# An antibody Fv against a CopG-family ribbon-helix-helix protein

The target is a CopG-family ribbon-helix-helix protein from Gammaproteobacteria.

Target sequence: MNRMSVSLSPEMEKLIEETSKRDGITKSEVIRKAFALLQISETEKKKGRAIGIIHEDQHNHEMKVVGKIVGL

Starting Fv, with VH and VL each numbered sequentially: VH: QVQLQQSGPEDVKPGASVKISCKASGYSSSFDFLDFNWVKQSPGKGLEWLAHIWVLINPNYNPSLKSRATLTVDKSSSTVYLELRSLTSEDSSVYYCARDDTETDELGMFYWGQGTTVTVSS VL: DIVMTQTPSSLPVSLGDQASISCRSSQSLLNSNGDSLLEWYLQKPGQSPKLLIYKASDRASGVPDRFSGSGSGTDFTLKISRVEAEDLGIYYCFQDYALPLTFGAGTKLELK

Computed backbone of the complex, before any changes:
């Protein structure tokens, strides 16, 4: 496993810490989940697809796209 | 060294359930970075795509499964499972797991398991 | 569902022949990048399928250059310039454009 040092802003540190505590996972696991999302975005972009933001109707489970993440 | 090792053959009765496994090894990234497909091959018939999962996203299923299938993951063992319920003789097939090579620019199911034969007989 | 139609269903050949297999999709597979999301797989007897071609024309790693894919949109062709014994088996086209993902019915490449 390779190691790399990065400087984190206070906002990034707080997000990592709060997510770690809330979900009961290590800080390393929080970071791995963020990069897993990046991996999905990279692979789907090669297929001409993108990550969407959806609204799911609670009654019939229909999904409506309300946004597209650009710039990944 | 990338490998997908599937569980062994299953002989079951109609109406039963089966849960087949696909263990991933030899990949250099986190298990959370992987995707998996399941593909069915009936005797004398071609290939049928059954399901796909990015480990972090809900699975997509072929409607032909009629809600009889569930994909689950076990991150601690790097294993994906396909559970098939309410089996009939039409489910007798070889079941393959397959995944993309997410570490290159190639698309398509580059890595395949050896297949799991399911036989449903009375 | 996108229907993938392969022709012929069986293709008898002699070793050294050129072989040509057709795949047509019921809808365009052309994505926003200008790529057609069409793949070719070979399944040799007793083996798992093997990826040959992705994006209609790009060869997967380790695939000999006697295999070539062509076509765009709805009409696709796989050619083998000089058939070898190891090329015998069943060829499937596959689309990764829309759910559910679908295979063609297969083309069996076999000796005369």

Every structure and binding outcome here comes from computation, and nothing was measured.

## CDR-H1, CDR-H2 and CDR-L1

Round 1 changes VH phenylalanine 33 to aspartate and VH tryptophan 54 to methionine. Phe33 rests on target Phe35, Ala36 and Gln39, while Trp54 covers target Ile40 and Thr43 and hydrogen-bonds to Glu44. Would you expect a looser predicted hold?

No, the modelled hold is about the same, and the starting design remains the current lead. The new residues keep only target Gln39 and Ile40, respectively. VH Leu56 also reaches Ile40, which may partly compensate.

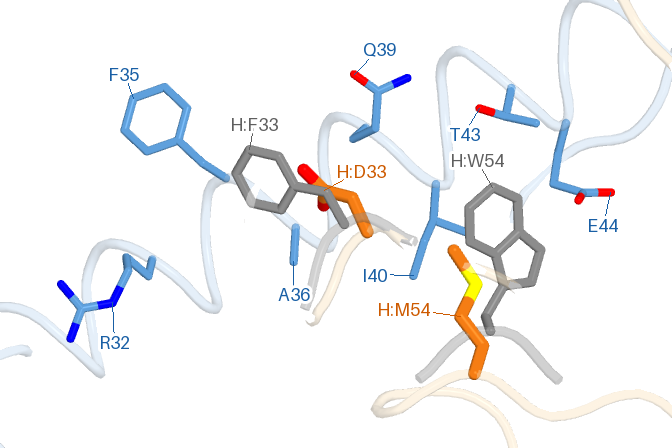
VH phenylalanine 33 to aspartate and tryptophan 54 to methionine near target Phe35, Gln39 and Ile40, with old side chains gray, new ones orange and target residues blue. Throughout, dashed lines are the polar contacts of just the one model drawn; the text goes by what most predictions agree on, which may be fewer bonds.

Round 2 changes VH aspartate 32 to asparagine, VH leucine 107 to valine and VL aspartate 35 to glutamate. Asp32 lies near the like-charged target Glu29, Leu107 lies against target Lys46 and Lys47, and Asp35 grazes Lys46. Would predicted binding suffer?

No, it holds steady in the model, and nothing is adopted. Valine keeps both lysine contacts and asparagine removes the repulsion, but the loss of VH Asp105's salt bridge to target Lys46 may offset any gain.

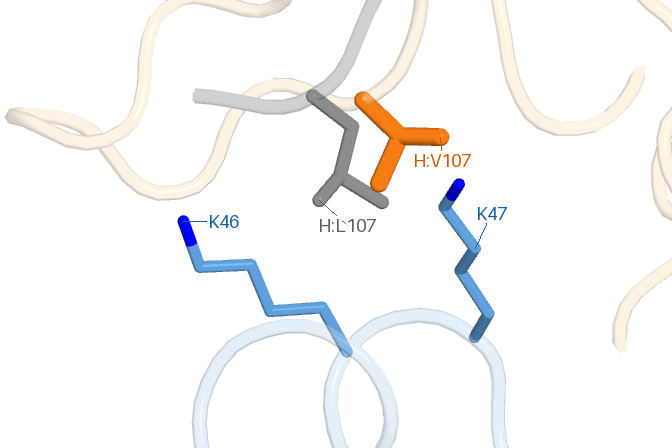
VH leucine 107 to valine beside target Lys46 and Lys47.

Round 3 changes VH leucine 56 to isoleucine, VL serine 32 to arginine and VL aspartate 35 to serine. Leu56 touches target Ala36, Ser32 hydrogen-bonds to the target Gly48 backbone, and Asp35 skims Lys46. What would you expect for predicted binding strength?

Probably little change, and the current lead stays. Isoleucine adds contact with target Ile40, while arginine gives up the hydrogen bond and sits near target Lys68, another positive charge. These effects may cancel.

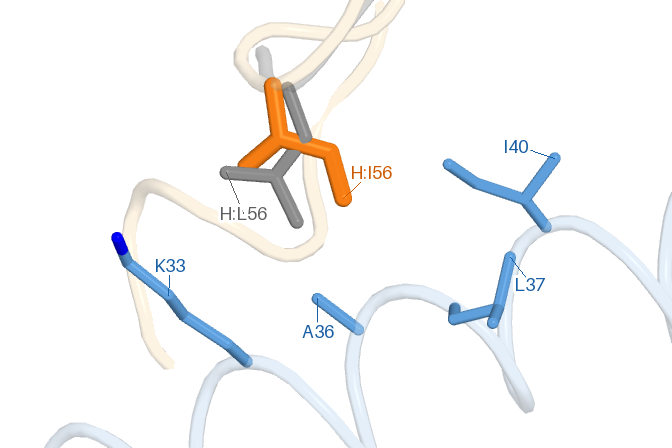
VH leucine 56 to isoleucine near target Ala36 and Ile40.

## CDR-H3, CDR-L3 and their neighbours

Round 4 changes VH tryptophan 54 to leucine, VH glutamate 103 to serine and VL aspartate 96 to serine. Trp54 spans target Ile40, Thr43 and Glu44, Glu103 has no stable partner, and Asp96 forms salt bridges with target Lys47 and Arg49. Does stronger predicted binding result?

No, it weakens sharply, and the substitutions are dropped. No reliable bound arrangement emerges. Removing a broad ring and a charge pairing together plausibly undermines two parts of the site.

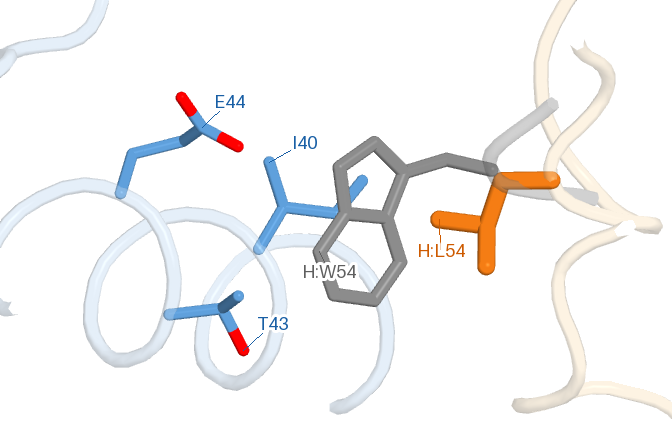
VH tryptophan 54 to leucine with target Ile40, Thr43 and Glu44.

Round 5 changes VH aspartate 32 to phenylalanine and VH aspartate 100 to glutamate. The first sits near target Glu29, and the second pairs with target Lys47. Are these worth keeping for predicted binding?

Yes, it improves, and this design becomes the current lead. Phe32 lies against target Glu29 and Lys33, and Glu100 preserves the salt bridge. Replacing repulsion with packing along those side chains may help, though neither substitution is isolated.

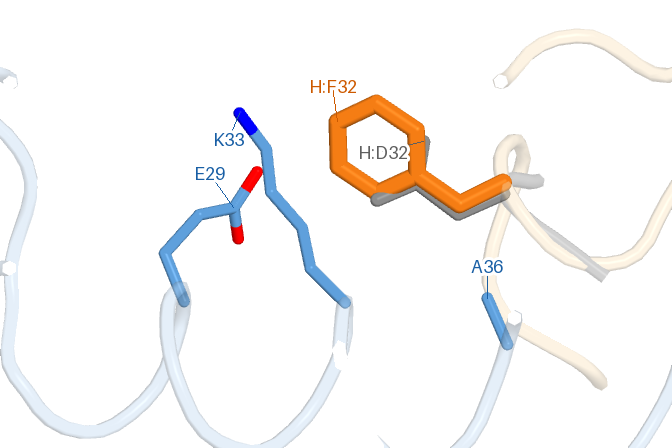
VH aspartate 32 to phenylalanine beside target Glu29 and Lys33.

Round 6 changes VH glutamate 100 to threonine and VL aspartate 96 to histidine. Both acids pair with target Lys47, and Asp96 also with Arg49. Is this a predicted upgrade?

No, it is a steep downgrade in the model and is discarded. The Fv cannot be placed with confidence, probably because target Lys47 loses both of its negative partners.

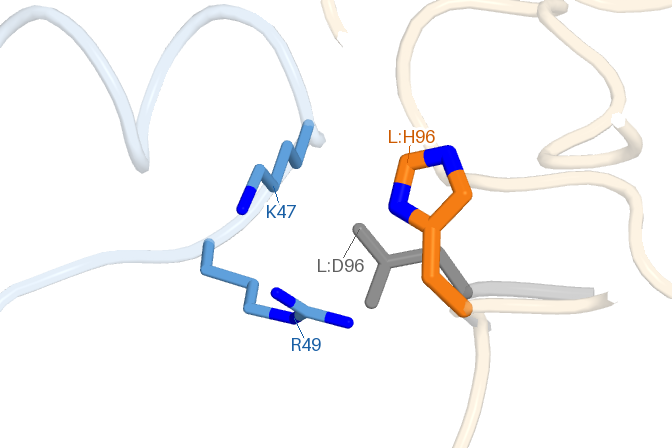
VL aspartate 96 to histidine with target Lys47 and Arg49.

## The target helix around Ala36

Round 7 changes VH phenylalanine 32 to aspartate and VH asparagine 60 to threonine. Phe32 leans on target Glu29 and Lys33, while Asn60 makes no lasting contact. Would you expect the modelled hold to loosen?

No, it is predicted to stay about level, and the current lead stands. This time Asp32 forms a salt bridge with target Arg32, which may make up for the lost packing.

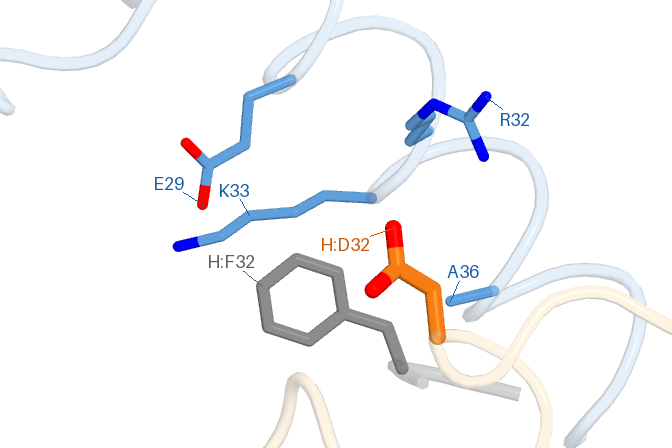
VH phenylalanine 32 to aspartate among target Glu29, Arg32 and Lys33.

Round 8 changes VH phenylalanine 33 to histidine and VL leucine 37 to phenylalanine. Phe33 meets target Phe35, Ala36 and Gln39, and Leu37 flanks target Lys47. Would predicted binding suffer?

Yes, it suffers badly, and neither is kept. With no trustworthy complex, contacts cannot explain why, although a bulkier ring could crowd target Lys47.

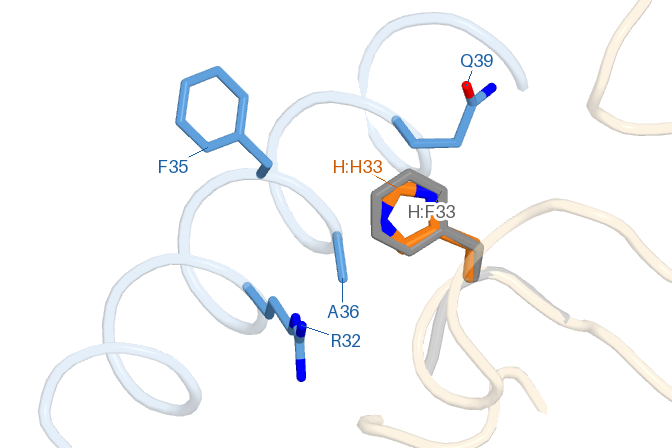
VH phenylalanine 33 to histidine near target Phe35, Ala36 and Gln39.

Round 9 changes VH tryptophan 54 to leucine and VH leucine 56 to glutamine. Trp54 engages target Ile40, Thr43 and Glu44, and Leu56 now touches target Lys33, Ala36 and Ile40. What should happen to predicted binding?

It probably weakens, so the current lead stays. Leu54 retains only target Ile40 and Gln56 only Ala36. A smaller side chain and a more polar one likely cover this greasy patch less well.

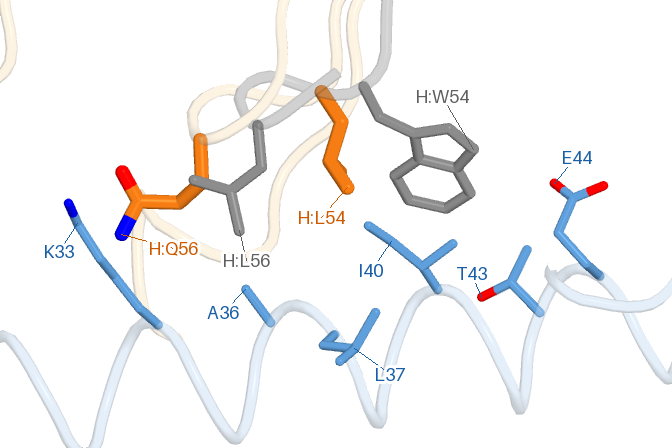
VH tryptophan 54 to leucine and leucine 56 to glutamine along target Ala36, Ile40 and Glu44.

Round 10 changes VH phenylalanine 33 to alanine and VL leucine 37 to glycine. The ring contacts target Phe35, Ala36 and Gln39, and the leucine contacts target Lys47. Does this bring stronger predicted binding?

Yes, the model favors it, and it becomes the current lead. Ala33 keeps target Ala36 and Gln39, while Gly37 has no steady contact. VH Trp54 gains packing against target Glu44, and VH Leu56 against target Leu37, suggesting that less bulk lets the neighbours settle closer.

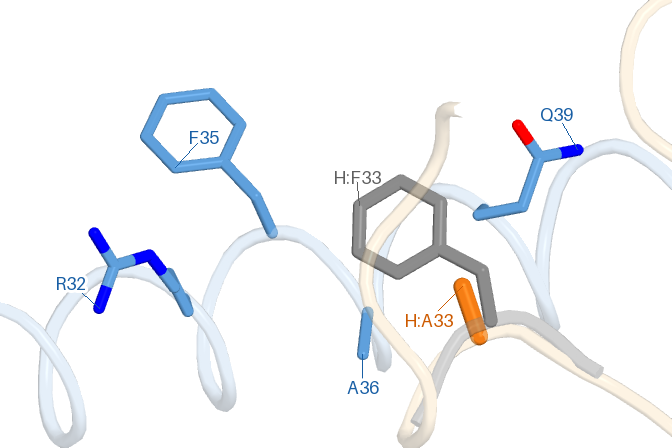
VH phenylalanine 33 to alanine near target Phe35, Ala36 and Gln39.

## Target Lys46 to Arg49, and CDR-H1

Round 11 changes VH alanine 33 to histidine, VL serine 32 to tyrosine and VL aspartate 96 to isoleucine. Ala33 touches target Ala36 and Gln39, Ser32 bonds to the target Gly48 backbone, and Asp96 pairs with target Lys47 and Arg49. Are these worth adopting for predicted binding?

No, it declines, and they are set aside. His33 keeps alanine's contacts, but Tyr32 loses the hydrogen bond. Ile96 preserves packing and a backbone bond yet cannot form salt bridges, a likely contributor to the decline.

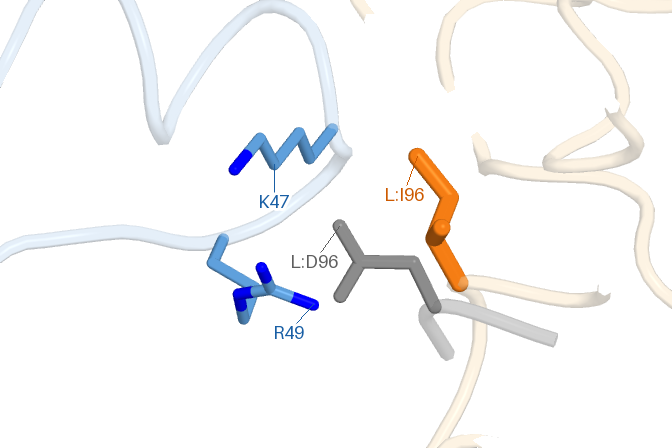
VL aspartate 96 to isoleucine with target Lys47 and Arg49.

Round 12 changes VH serine 30 to lysine, VH aspartate 105 to proline and VL tyrosine 97 to arginine. Ser30 brushes target Arg32, Asp105 pairs with target Lys46, and Tyr97 brushes target Arg49. Is this a predicted upgrade?

No, it is a large predicted downgrade and is not kept. The salt bridge disappears, and VH Phe32 slips off target Glu29 and Lys33. Adding two positive charges near target arginines is probably unfavorable, and proline may distort CDR-H3.

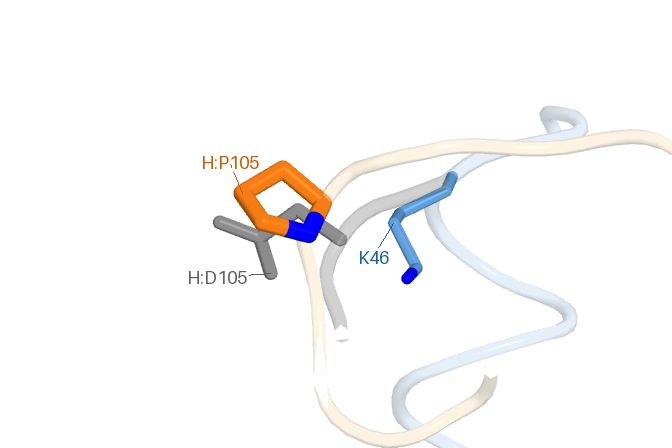
VH aspartate 105 to proline beside target Lys46.

Round 13 changes VH phenylalanine 32 to tyrosine, VH threonine 104 to serine and VL asparagine 31 to aspartate. Phe32 rests on target Glu29 and Lys33, Thr104 makes a backbone hydrogen bond with target Lys46, and Asn31 bonds to the target Lys47 backbone. Would the predicted hold loosen?

No, it is essentially unchanged in the model, as is the current lead. Tyr32 adds a hydrogen bond to target Glu29 and Ser104 keeps its bond, but Asp31 loses one, plausibly evening things out.

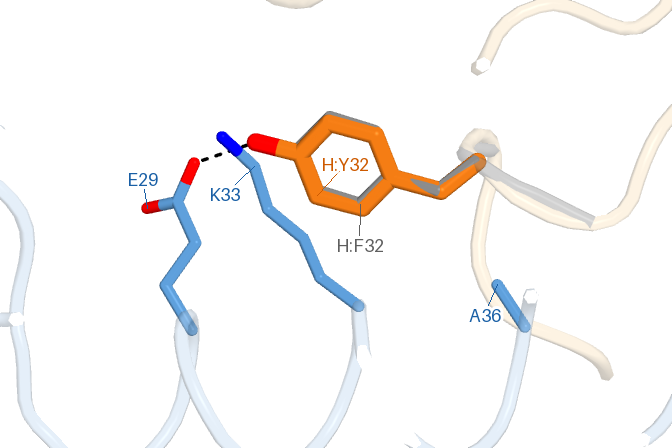
VH phenylalanine 32 to tyrosine beside target Glu29 and Lys33.

## CDR-H1 and CDR-H2 along the helix

Round 14 changes VH phenylalanine 32 to aspartate and VH alanine 33 to phenylalanine. The former contacts target Glu29 and Lys33, the latter Ala36 and Gln39. Would predicted binding suffer?

Yes, it falls, and the pair is dropped. Asp32 sits by target Glu29 without a salt bridge. Phe33 regains target Phe35, but VH Trp54 and Leu56 lose packing, consistent with the ring holding them away.

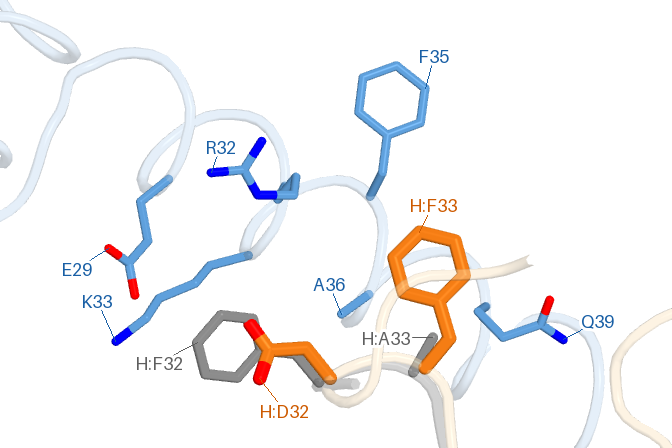
VH phenylalanine 32 to aspartate and alanine 33 to phenylalanine near target Glu29, Phe35 and Ala36.

Round 15 changes VH alanine 33 to leucine and VH leucine 56 to proline. Ala33 sits on target Ala36 and Gln39, and Leu56 on target Lys33, Leu37 and Ile40. What would you expect of predicted binding?

It probably weakens, leaving the current lead in place. Leu33 finds no additional partners, and Pro56 reaches only target Ala36. VH Thr102 also loses its backbone bond with target Gln39, suggesting a poorer overall fit.

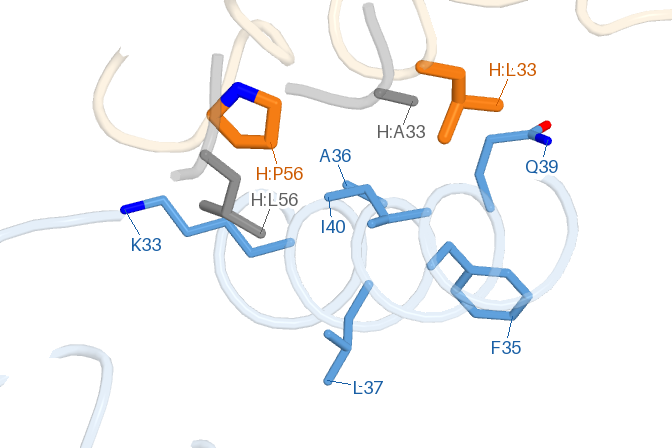
VH alanine 33 to leucine and leucine 56 to proline along target Ala36, Gln39 and Ile40.

Round 16 changes VH serine 30 to asparagine, VH isoleucine 57 to valine and VL glycine 37 to leucine. Ser30 grazes target Arg32, Ile57 lies on target Ile40, and Gly37 has no steady partner. Does stronger predicted binding result?

Yes, it strengthens, giving a new current lead. Asn30 packs against target Arg32 and hydrogen-bonds to its backbone, and VL Leu37 again meets target Lys47. Together these apparently outweigh the reduced contact of VH Val57 and Leu56 with target Ile40.

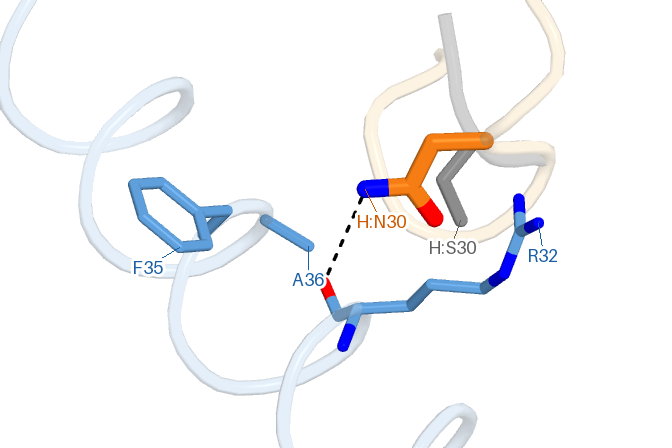
VH serine 30 to asparagine beside target Arg32.

Round 17 changes VH alanine 33 to lysine and VH leucine 56 to valine. Ala33 contacts target Ala36 and Gln39, while Leu56 now rests on target Lys33. Are these worth keeping for predicted binding?

No, it declines steeply, and both are dropped. VH Lys33 keeps alanine's partners, but Val56 hardly reaches the helix, and VH Trp54 and Thr102 each lose a contact. Extra bulk and positive charge near target Arg32 may contribute.

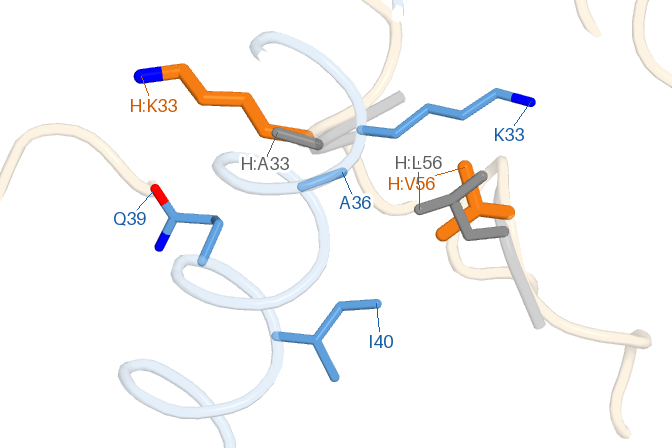
VH alanine 33 to lysine and leucine 56 to valine near target Ala36, Gln39 and Ile40.

Round 18 changes VH phenylalanine 32 to aspartate and VH leucine 56 to glycine. Both old residues touch target Lys33, and Phe32 also touches Glu29. Is this a predicted upgrade?

No, the model shows a major downgrade, and the current lead stays. Asp32 makes only glancing contact and Gly56 none that lasts, probably leaving target Lys33 uncovered.

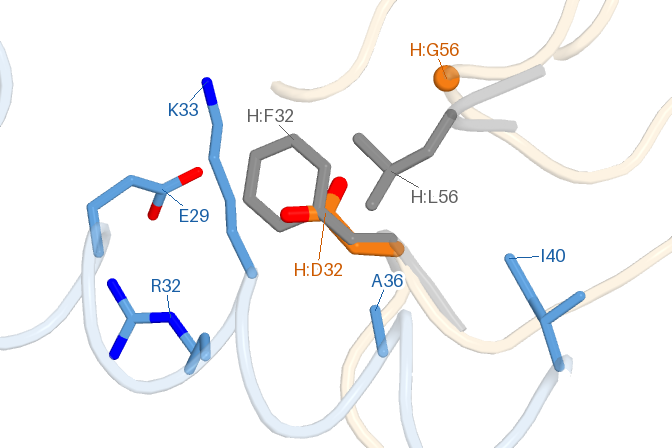
VH phenylalanine 32 to aspartate and leucine 56 to glycine around target Glu29 and Lys33.

## What this target wants

The best design comes from round 16. It is predicted to bind far better than the start, with moderate confidence in its interface. It carries VH Asn30, Phe32, Ala33, Val57 and Glu100, while VL is back to its original sequence.

Final Fv: VH: QVQLQQSGPEDVKPGASVKISCKASGYSSNFFALDFNWVKQSPGKGLEWLAHIWVLVNPNYNPSLKSRATLTVDKSSSTVYLELRSLTSEDSSVYYCAREDTETDELGMFYWGQGTTVTVSS VL: DIVMTQTPSSLPVSLGDQASISCRSSQSLLNSNGDSLLEWYLQKPGQSPKLLIYKASDRASGVPDRFSGSGSGTDFTLKISRVEAEDLGIYYCFQDYALPLTFGAGTKLELK

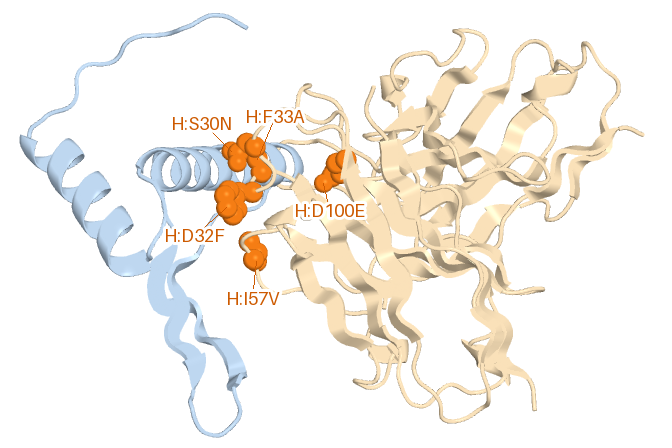
The whole final complex, with the target pale blue, the binder pale orange and side chains that differ from the start as orange spheres.

Along the target's helix, the predictions favor asparagine at VH 30 against Arg32, an aromatic ring at VH 32 over Glu29 and Lys33, and a small residue at VH 33 facing Ala36 and Gln39. They also favor tryptophan at VH 54 across Ile40 to Glu44 and a leucine-sized hydrophobe at VH 56.

At the target's basic end, they favor acids: VH Glu100 and VL Asp96 for Lys47, and VH Asp105 for Lys46. VH Leu107 and VL Leu37 supply packing, while VL Asn31 and Asn33 hydrogen-bond to the target backbone.

The predictions generally discourage removing those acids, adding positive charge near the target's arginines, enlarging VH Ala33, and making VH 56 short or polar. Because every round combines substitutions, these preferences are inferences from groups of changes.